# Mutations in a nanobody against TsaE

The target was the tRNA threonylcarbamoyladenosine biosynthesis protein TsaE from Alphaproteobacteria.

Target sequence: MTTPPLTFSLPDAAATETLGARLGSVLKPGDIVLLHGDLGMGKTTLARGMIAALCGVTDAPSPTYTLVQSYDTESGDWLLHADLYRIEDEGELEELGLDDAFDDAICLIEWPDRLGRYLPSRRLDLHLVQDGAQRIAQIHPVGDWGGRLANV

Starting nanobody, numbered sequentially along the chain: QVQLVESGGGLVQAGGSLRLSCAASGNIPALITMGWYRQTPGSQRELVATIKAFRFGGAGNTNYVDSVKGRFTISGDNAKNTVYLQMSSLKPEDTAVYYCNLRYRRGKTGEYYNYWGQGTQVTVSS

Co-folded model of the target and the binder:
């Protein structure tokens, strides 16, 4: 049974952060959120909203150059925020070892096309796209999510 | 299995410095907590410092016992699978066997793994 896609209007950055916080409130270890969208579509803003909700951190740095930032959630779990923009081949991804964390952390991954064969079979595919004068988020759950997205 | 090898202990005068190293080998997952503990004869092991790390990440989330704050620094080196304890302003009461610890939990199963090194003696003379 598949969960239907969700669509949200994002008129400004505050709406993007609010959606992030609402998604963060339902995430738990083993959940993987893949953030799709062109440069400047708000992927990092959305991720910061999730991190703020889960970890209480309001000034999360971008992981573009460090590749992965790790956080303690307030419940004592792991959160990883990764940006794969600079990953050029699967060898670099293998050495990073991000997939080893997929079962044990909440993972927020920007530029997920670089995952290749490491694409997790259970995930949220979140697309940030321009729709006229505003942005929208389209969330496609893949795999079993039950009713966990009902209140997002 | 995980194996931990400590090095860098020895005899040092009060006020001096030492750097302990802990090299990890074996099947080490990406999400680990590493730490240093110390023990004197007749006492339980006491936490000194921990670092919560992705792939032995450097200045990650660290924690220190109050008696060493400002004097000791824990850090990691991804390239060497190694965690360090830089000890400065050493006092005779820092004399102990120092043990490296590595632990992790598998999130889906709840299984807990906890590994210890053999220990390295630090002796601080007055």
């Amino acid at each position: 049974m598949t969960t239907p896609p969700l669509t949200f209007s994002l008129p400004d950055a505050a709406a993007t952060e609010t959606l992030g916080a609402r998604l963060g409130s339902v995430l738990k270890p083993g959940d993987i959120v893949l953030l799709h969208g062109d440069l400047g579509m708000g992927k990092t803003t959305l991720a910061r909203g999730m991190i703020a909700a889960l970890c209480g951190v309001t000034d999360a740095p971008s992981p573009t150059y460090t590749l992965v930032q790790s956080y303690d959630t307030e419940s004592g779990d792991w959160l990883l925020h990764a940006d794969l923009y600079r990953i050029e081949d699967e060898g670099e991804l293998e050495e990073l070892g991000l997939d080893d964390a997929f079962d044990d952390a909440i993972c927020l991954i920007e530029w997920p096309d670089r995952l290749g064969r490491y694409l997790p079979s259970r995930r949220l595919d979140l697309h940030l796209v321009q729709d006229g004068a505003q942005r929208i988020a389209q969330i496609h759950p893949v795999g079993d999510w039950g009713g966990r997205l009902a209140n997002v | 299995q995980v194996q931990l090898v400590e090095s860098g202990g020895g005899l040092v005068q009060a006020g001096g410095s030492l750097r302990l190293s802990c090299a990890a080998s074996g099947n080490i997952p990406a999400l680990i907590t590493m730490g240093w503990y110390r023990q004197t004869p007749g006492s339980q092991r006491e936490l000194v410092a921990t670092i919560k790390a992705f792939r032995f990440g450097g200045a990650g989330n660290t924690n220190y016992v109050d008696s060493v704050k400002g004097r000791f620094t824990i850090s990691g080196d991804n390239a060497k699978n190694t965690v360090y304890l830089q000890m400065s302003s050493l006092k005779p009461e820092d004399t102990a066997v120092y043990y490296c610890n590595l632990r992790y939990r598998r999130g889906k199963t709840g299984e807990y793994y906890n590994y210890w090194g053999q220990g390295t003696q630090v002796t601080v003379s007055s």

The structures and binding effects described here, however plausible, were computed rather than measured.

## Round 1: A53H

The binder's A53, in CDR2, only grazed target W78. The prediction was that A53H left binding about unchanged, so the starting design remained the running best.

Histidine made similarly little contact. Elsewhere, binder F56 reached target L96 and binder K108 gained a backbone hydrogen bond with target D103, while binder A30 and F54 lost target D100 and L98, respectively. These shifts may have cancelled out.

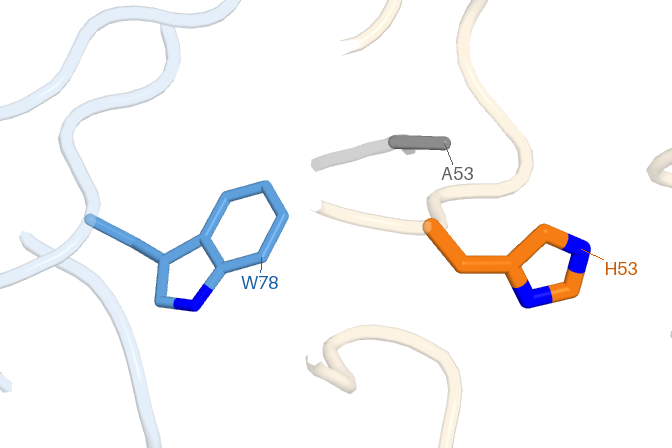
A53H beside target W78, with the old side chain in gray, the new one in orange and the target's residues in blue. Dashes in these pictures mark polar contacts in a single prediction; a bond that most other predictions lack is treated as absent in the text.

## Round 2: L31M

Binder L31, in CDR1, nestled against target W78, L80, A101 and D104. Under L31M, predicted binding was worse, and leucine stayed.

The variant could not be placed reliably on the target. Methionine is also hydrophobic, so the site may have preferred leucine's compact, branched shape to a longer, more flexible chain.

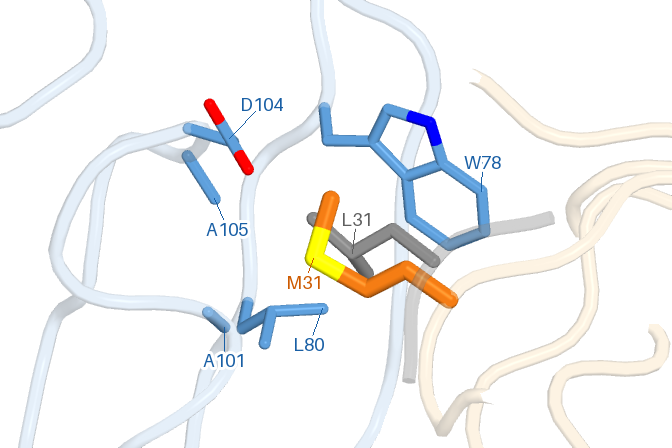
L31M among target W78, L80, A101, D104 and A105.

## Round 3: L31G and G107V

Binder L31 lay against the target patch around W78 and L80, while binder G107, in CDR3, hydrogen-bonded through its backbone to target D104. Under L31G and G107V, the interface was expected to weaken, and neither was kept.

No dependable pose emerged. Removing the leucine side chain probably cost hydrophobic packing, although valine's effect could not be separated out.

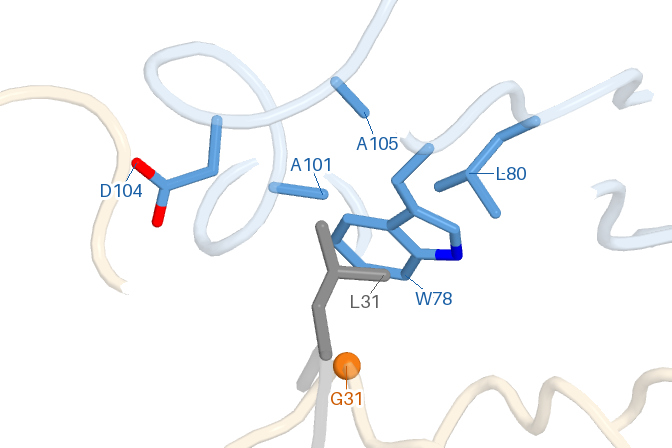
L31G with target W78, L80, A101, D104 and A105.

## Round 4: R55Y and G107D

Binder R55, in CDR2, donated a hydrogen bond to the backbone of target E95, and binder G107 bonded to target D104. R55Y with G107D was predicted to weaken binding, and the pair was dropped.

The binding geometry was uncertain. The new aspartate may have been repelled by target D103 and D104, but losing an arginine near this acidic surface could also have mattered.

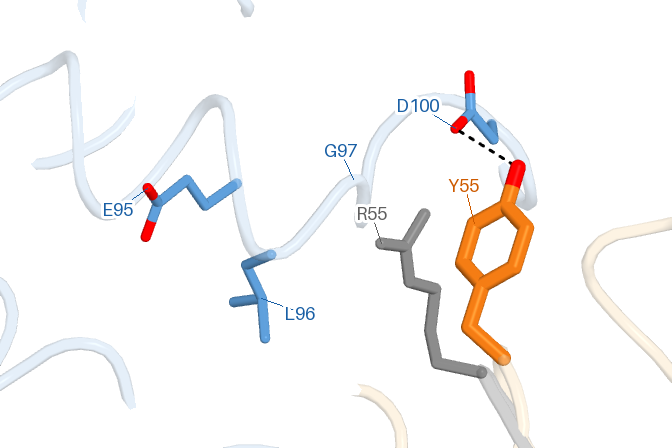
R55Y near target E95, L96, G97 and D100.

## Round 5: L31D

Binder L31 touched the nonpolar W78, L80 and A101 of the target, along with its acidic D104. Under L31D, computed binding was far worse, and the running best stood.

The complex had no trustworthy pose. Aspartate would probably have had to shed water to enter a greasy site, while also facing the like charge of target D104.

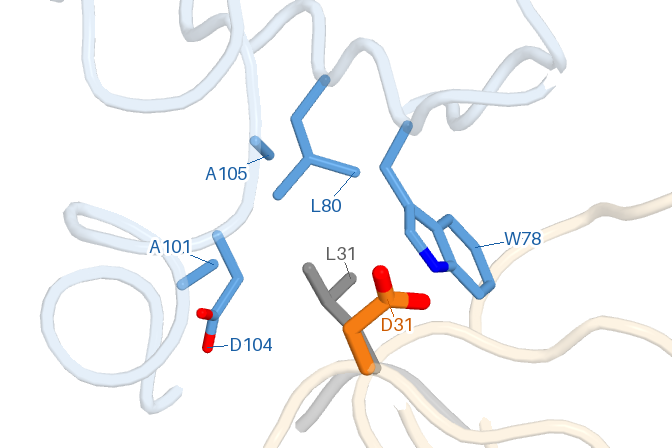
L31D laid onto the earlier design's pose, with target W78, L80, A101, D104 and A105.

## Round 6: L31E and R55K

Binder L31 occupied the target's hydrophobic patch, and binder R55 reached the backbone of target E95. Under L31E and R55K, the interface was predicted to become much weaker, so both were discarded.

New contacts could not be assigned reliably. Lysine preserved the positive charge, which made another acid at position 31 the likelier cause, though this round did not isolate it.

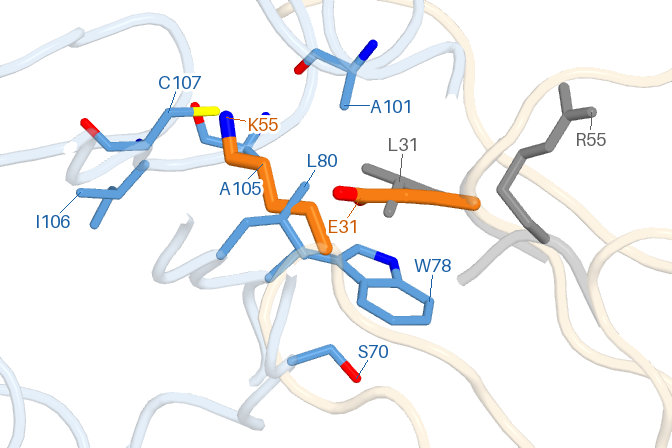
L31E and R55K laid onto the earlier design's pose, with target S70, W78, L80, A101, A105, I106 and C107.

## Round 7: I32L

Binder I32, in CDR1, made only glancing contact with target W78. I32L was expected to leave binding much as it was, and was not adopted.

Leucine touched target W78 just as lightly, as might be expected of a conservative swap. The hydrogen bond from binder R55 to target E95 disappeared, suggesting that it was dispensable.

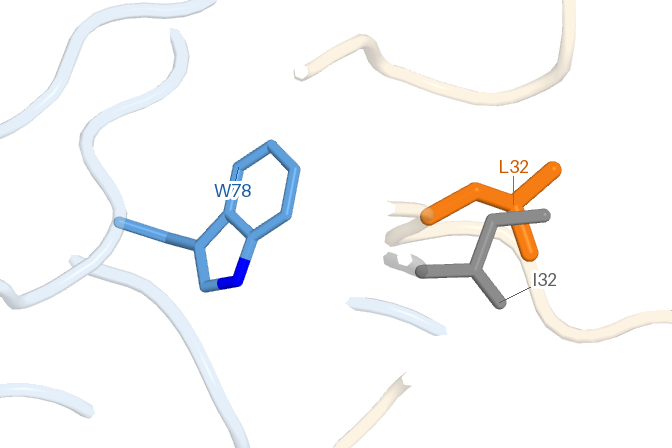
I32L next to target W78.

## Round 8: L31F

This mutation put an aromatic ring where binder L31 met target W78, L80, A101 and D104. Under L31F, modelled binding was worse, and leucine was retained.

The variant found no convincing position on the target. Phenylalanine may have been too bulky or too flat. As with methionine, hydrophobicity alone seemed insufficient.

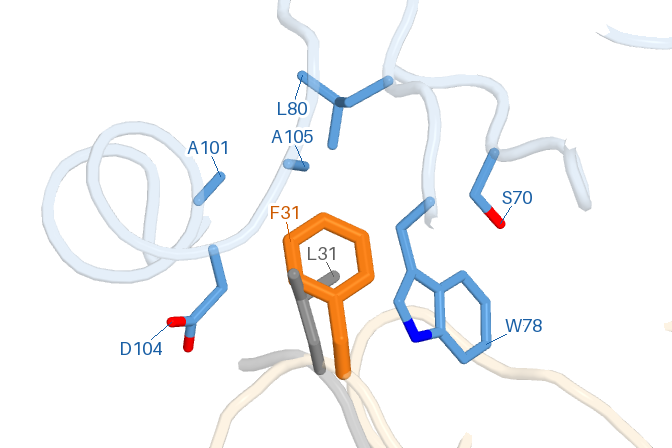
L31F among target S70, W78, L80, A101, D104 and A105.

## Round 9: A30N and K108Y

Binder A30, in CDR1, rested on target D100 and hydrogen-bonded to it through its own backbone. Binder K108, in CDR3, formed a salt bridge with target D103. Under A30N and K108Y, the predicted interface became weaker, and neither was carried forward.

The pose was too uncertain to interpret. Tyrosine could not supply the salt bridge, and asparagine may have crowded target D100, so either could have been responsible.

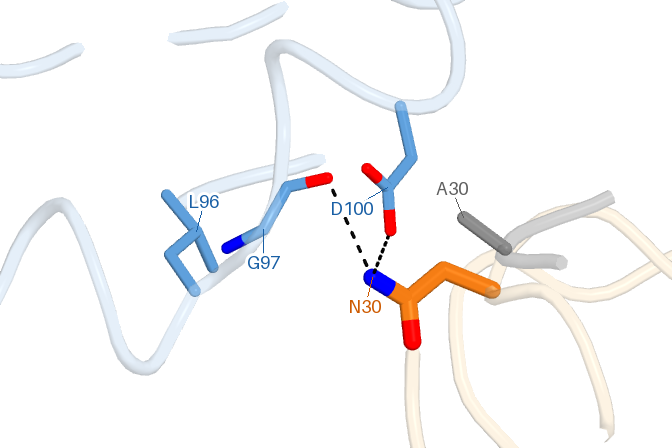
A30N near target L96, G97 and D100.

## Round 10: G107Y

Binder G107 offered only its backbone hydrogen bond to target D104. The prediction was that G107Y strengthened binding, and the variant became the running best.

Y107 preserved that bond and laid its side chain against target P29 and D104. This added packing on the target's loops probably explained the gain, which came even though binder R55 lost its bond to target E95.

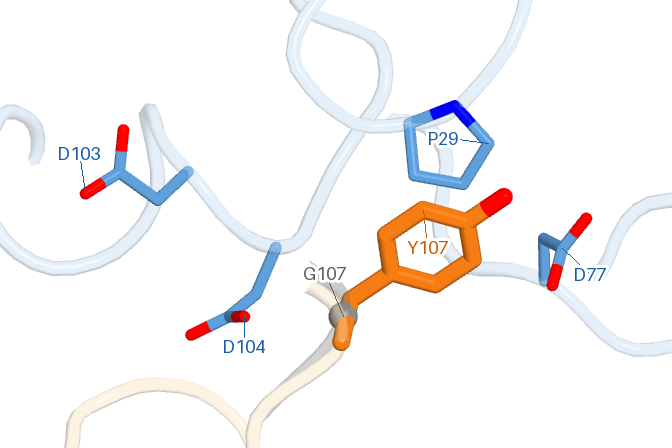
G107Y with target P29, D77, D103 and D104.

## Round 11: P29L and I32F

The binder's own P29, in CDR1, had no lasting contact with the target, and binder I32 brushed target W78. Under P29L and I32F, predicted binding was worse than for the running best, and both were dropped.

L29 still made no steady contact, and F32 only skimmed target W78. Binder A30 stopped packing against target D100, perhaps because the mutations altered the shape of CDR1.

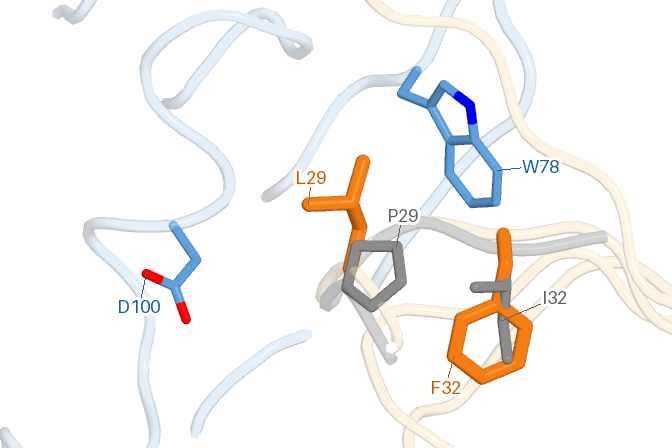
P29L and I32F with target W78 and D100.

## Round 12: P29G and I32V

Smaller residues replaced binder P29, which lacked a steady partner, and I32, at the edge of target W78. Under P29G and I32V, the interface was expected to become far weaker, and the running best was unchanged.

The contacts stayed the same and did not explain the result. Exchanging rigid proline for glycine may have loosened the loop carrying binder L31, though valine could have contributed.

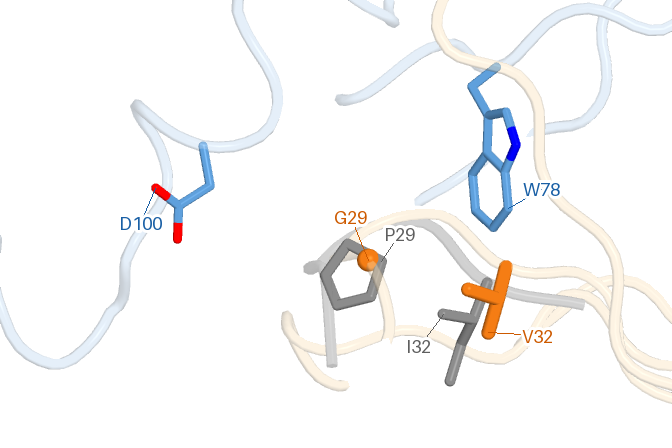
P29G and I32V with target W78 and D100.

## Round 13: A30S and K52R

In the running best, binder A30 leaned on target D100. Binder K52, in CDR2, lay against target D72 and W78, with a salt bridge to D72. Together, A30S and K52R were predicted to strengthen binding, and both joined G107Y in the running best.

S30 kept the packing, showed a backbone hydrogen bond to target D100 and added a bond to the backbone of target G97. R52 kept lysine's contacts, and binder R55 regained its bond to target E95. Serine's small hydroxyl-bearing side chain, arginine's broader charged group, or both may have helped.

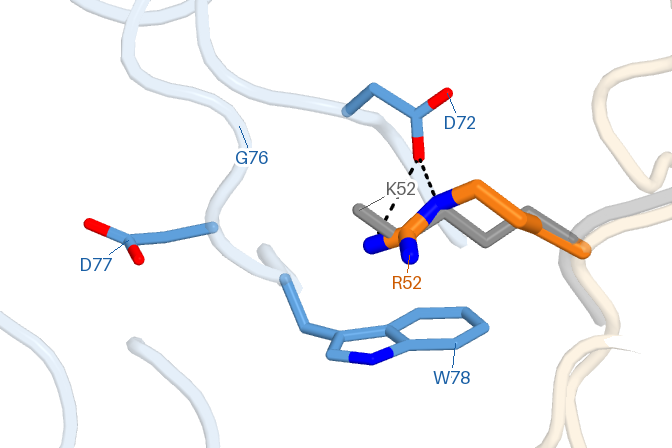
K52R near target D72, G76, D77 and W78.

## Round 14: L31N

Binder L31 still sat against target W78, L80, A101 and D104. Under L31N, computed binding was far worse, and the mutation was rejected.

No reliable pose was found. Asparagine is neutral and close to leucine in size, which suggested that polarity was costly here even without a charge.

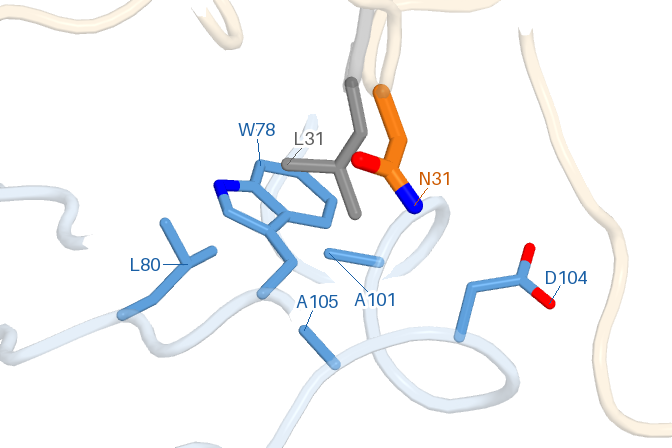
L31N among target W78, L80, A101, D104 and A105.

## Round 15: Y107L

Binder Y107 lay against target P29 and D104, with its backbone bonded to D104. Under Y107L, the modelled interface became stronger, and leucine replaced tyrosine in the running best.

L107 retained those contacts, and neighbouring binder R106 gained a hydrogen bond to the backbone of target D100. The smaller hydrophobic side chain may have covered the target's proline while letting CDR3 settle more snugly.

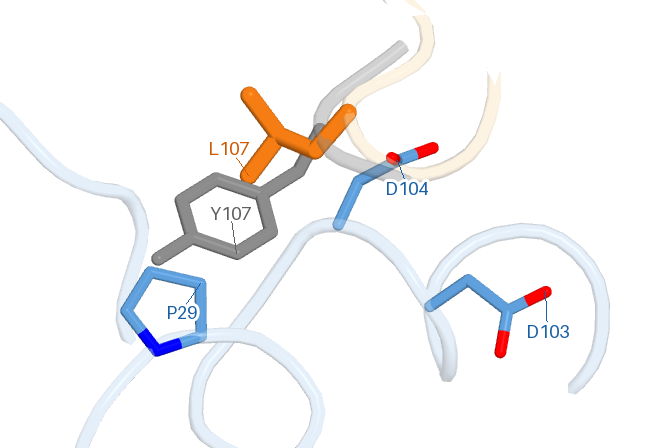
Y107L with target P29, D103 and D104.

## Round 16: A53G

Binder A53 had only marginal contact with target W78. A53G was predicted to weaken binding, so alanine stayed.

G53 grazed target S70 and W78. Next to it, binder F54 lost its packing against target V68, L80 and L96, while binder F56 moved onto V68 and L80. Glycine's flexibility may have let CDR2 slip into a less favorable arrangement.

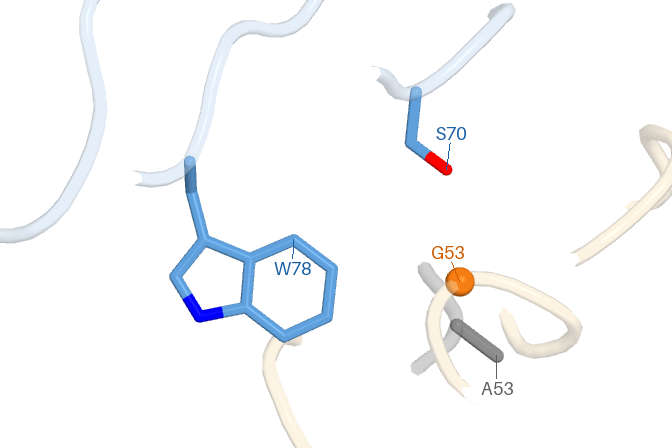
A53G beside target S70 and W78.

## Round 17: T33V

Binder T33, in CDR1, scarcely reached target W78. Under T33V, predicted binding was essentially unaffected, and threonine was kept.

The similarly shaped valine made the same faint contact, so the threonine hydroxyl probably contributed little.

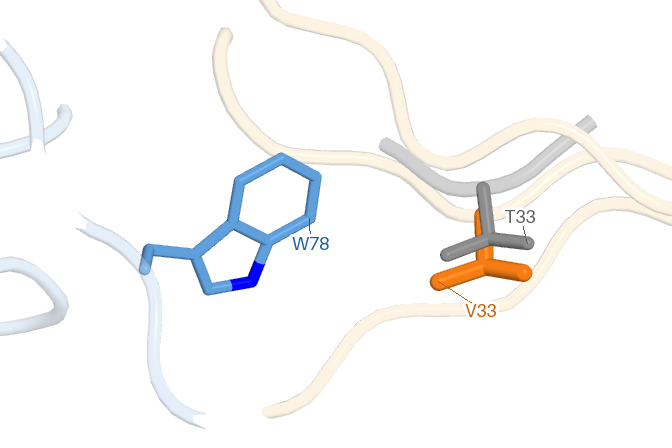
T33V beside target W78.

## Round 18: R105S

Binder R105, in CDR3, touched target D104 only lightly. Under R105S, the interface was expected to become neither clearly stronger nor weaker, and the running best stood.

Serine's contact was equally slight. The arginine's charge apparently added little without a close acidic partner.

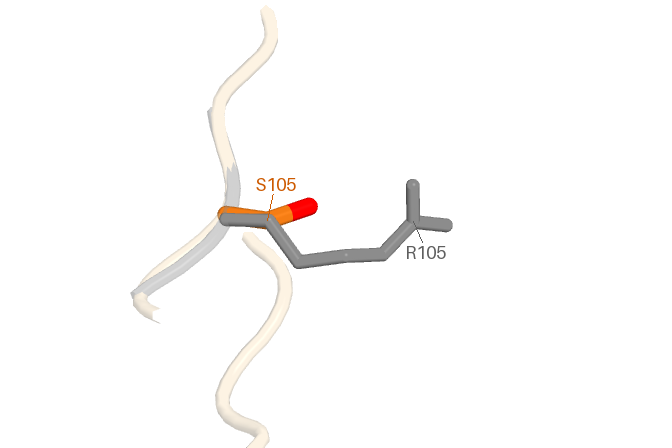
R105S, with no target residue close enough to be drawn.

## The final design

The best design carried A30S, K52R and G107L, the last reached by way of tyrosine. Its predicted binding was far better than that of the starting nanobody, and its interface was modelled with confidence.

Final sequence: QVQLVESGGGLVQAGGSLRLSCAASGNIPSLITMGWYRQTPGSQRELVATIRAFRFGGAGNTNYVDSVKGRFTISGDNAKNTVYLQMSSLKPEDTAVYYCNLRYRRLKTGEYYNYWGQGTQVTVSS

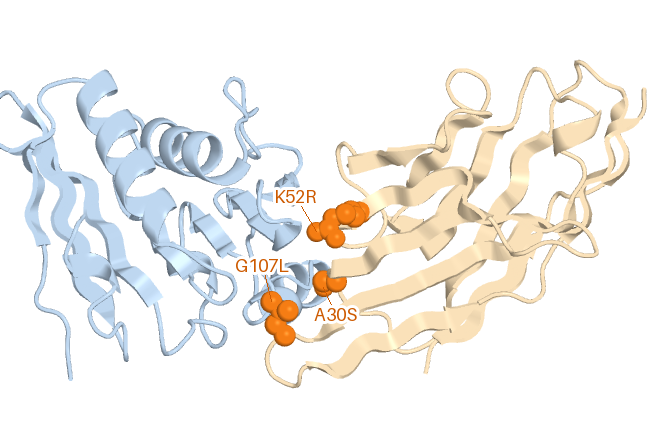
The whole final complex, with the target in pale blue, the binder in pale orange and the side chains that differ from the start as orange spheres.

## What TsaE wanted from a binder

The predictions favored a hydrophobic centre, with binder L31 on target W78, L80 and A101, and binder F54 on target V68, L80 and L96 to L98. Leucine was preferred over everything tried at position 31. At binder position 107, a side chain covering target P29 helped, with leucine ahead of tyrosine and tyrosine ahead of glycine.

Around this centre, the favored design met the acidic target with positive charges and hydrogen bond donors. Binder R52 paired with target D72, which binder framework residue N61 also touched, and binder R106 paired with target D100 and D104. Binder S30 bonded to target G97 and D100, and binder R55 to the backbone of target E95 and L96. S30 and R52 were only tested together.

The predictions argued most strongly against acidic or polar residues at binder position 31, and against P29G combined with I32V. They also disfavored P29L with I32F, glycine at position 53, R55Y with G107D, and A30N with K108Y. Residues that hardly touched the target were therefore not always free to change, probably because some held the loops that presented binder L31 and F54.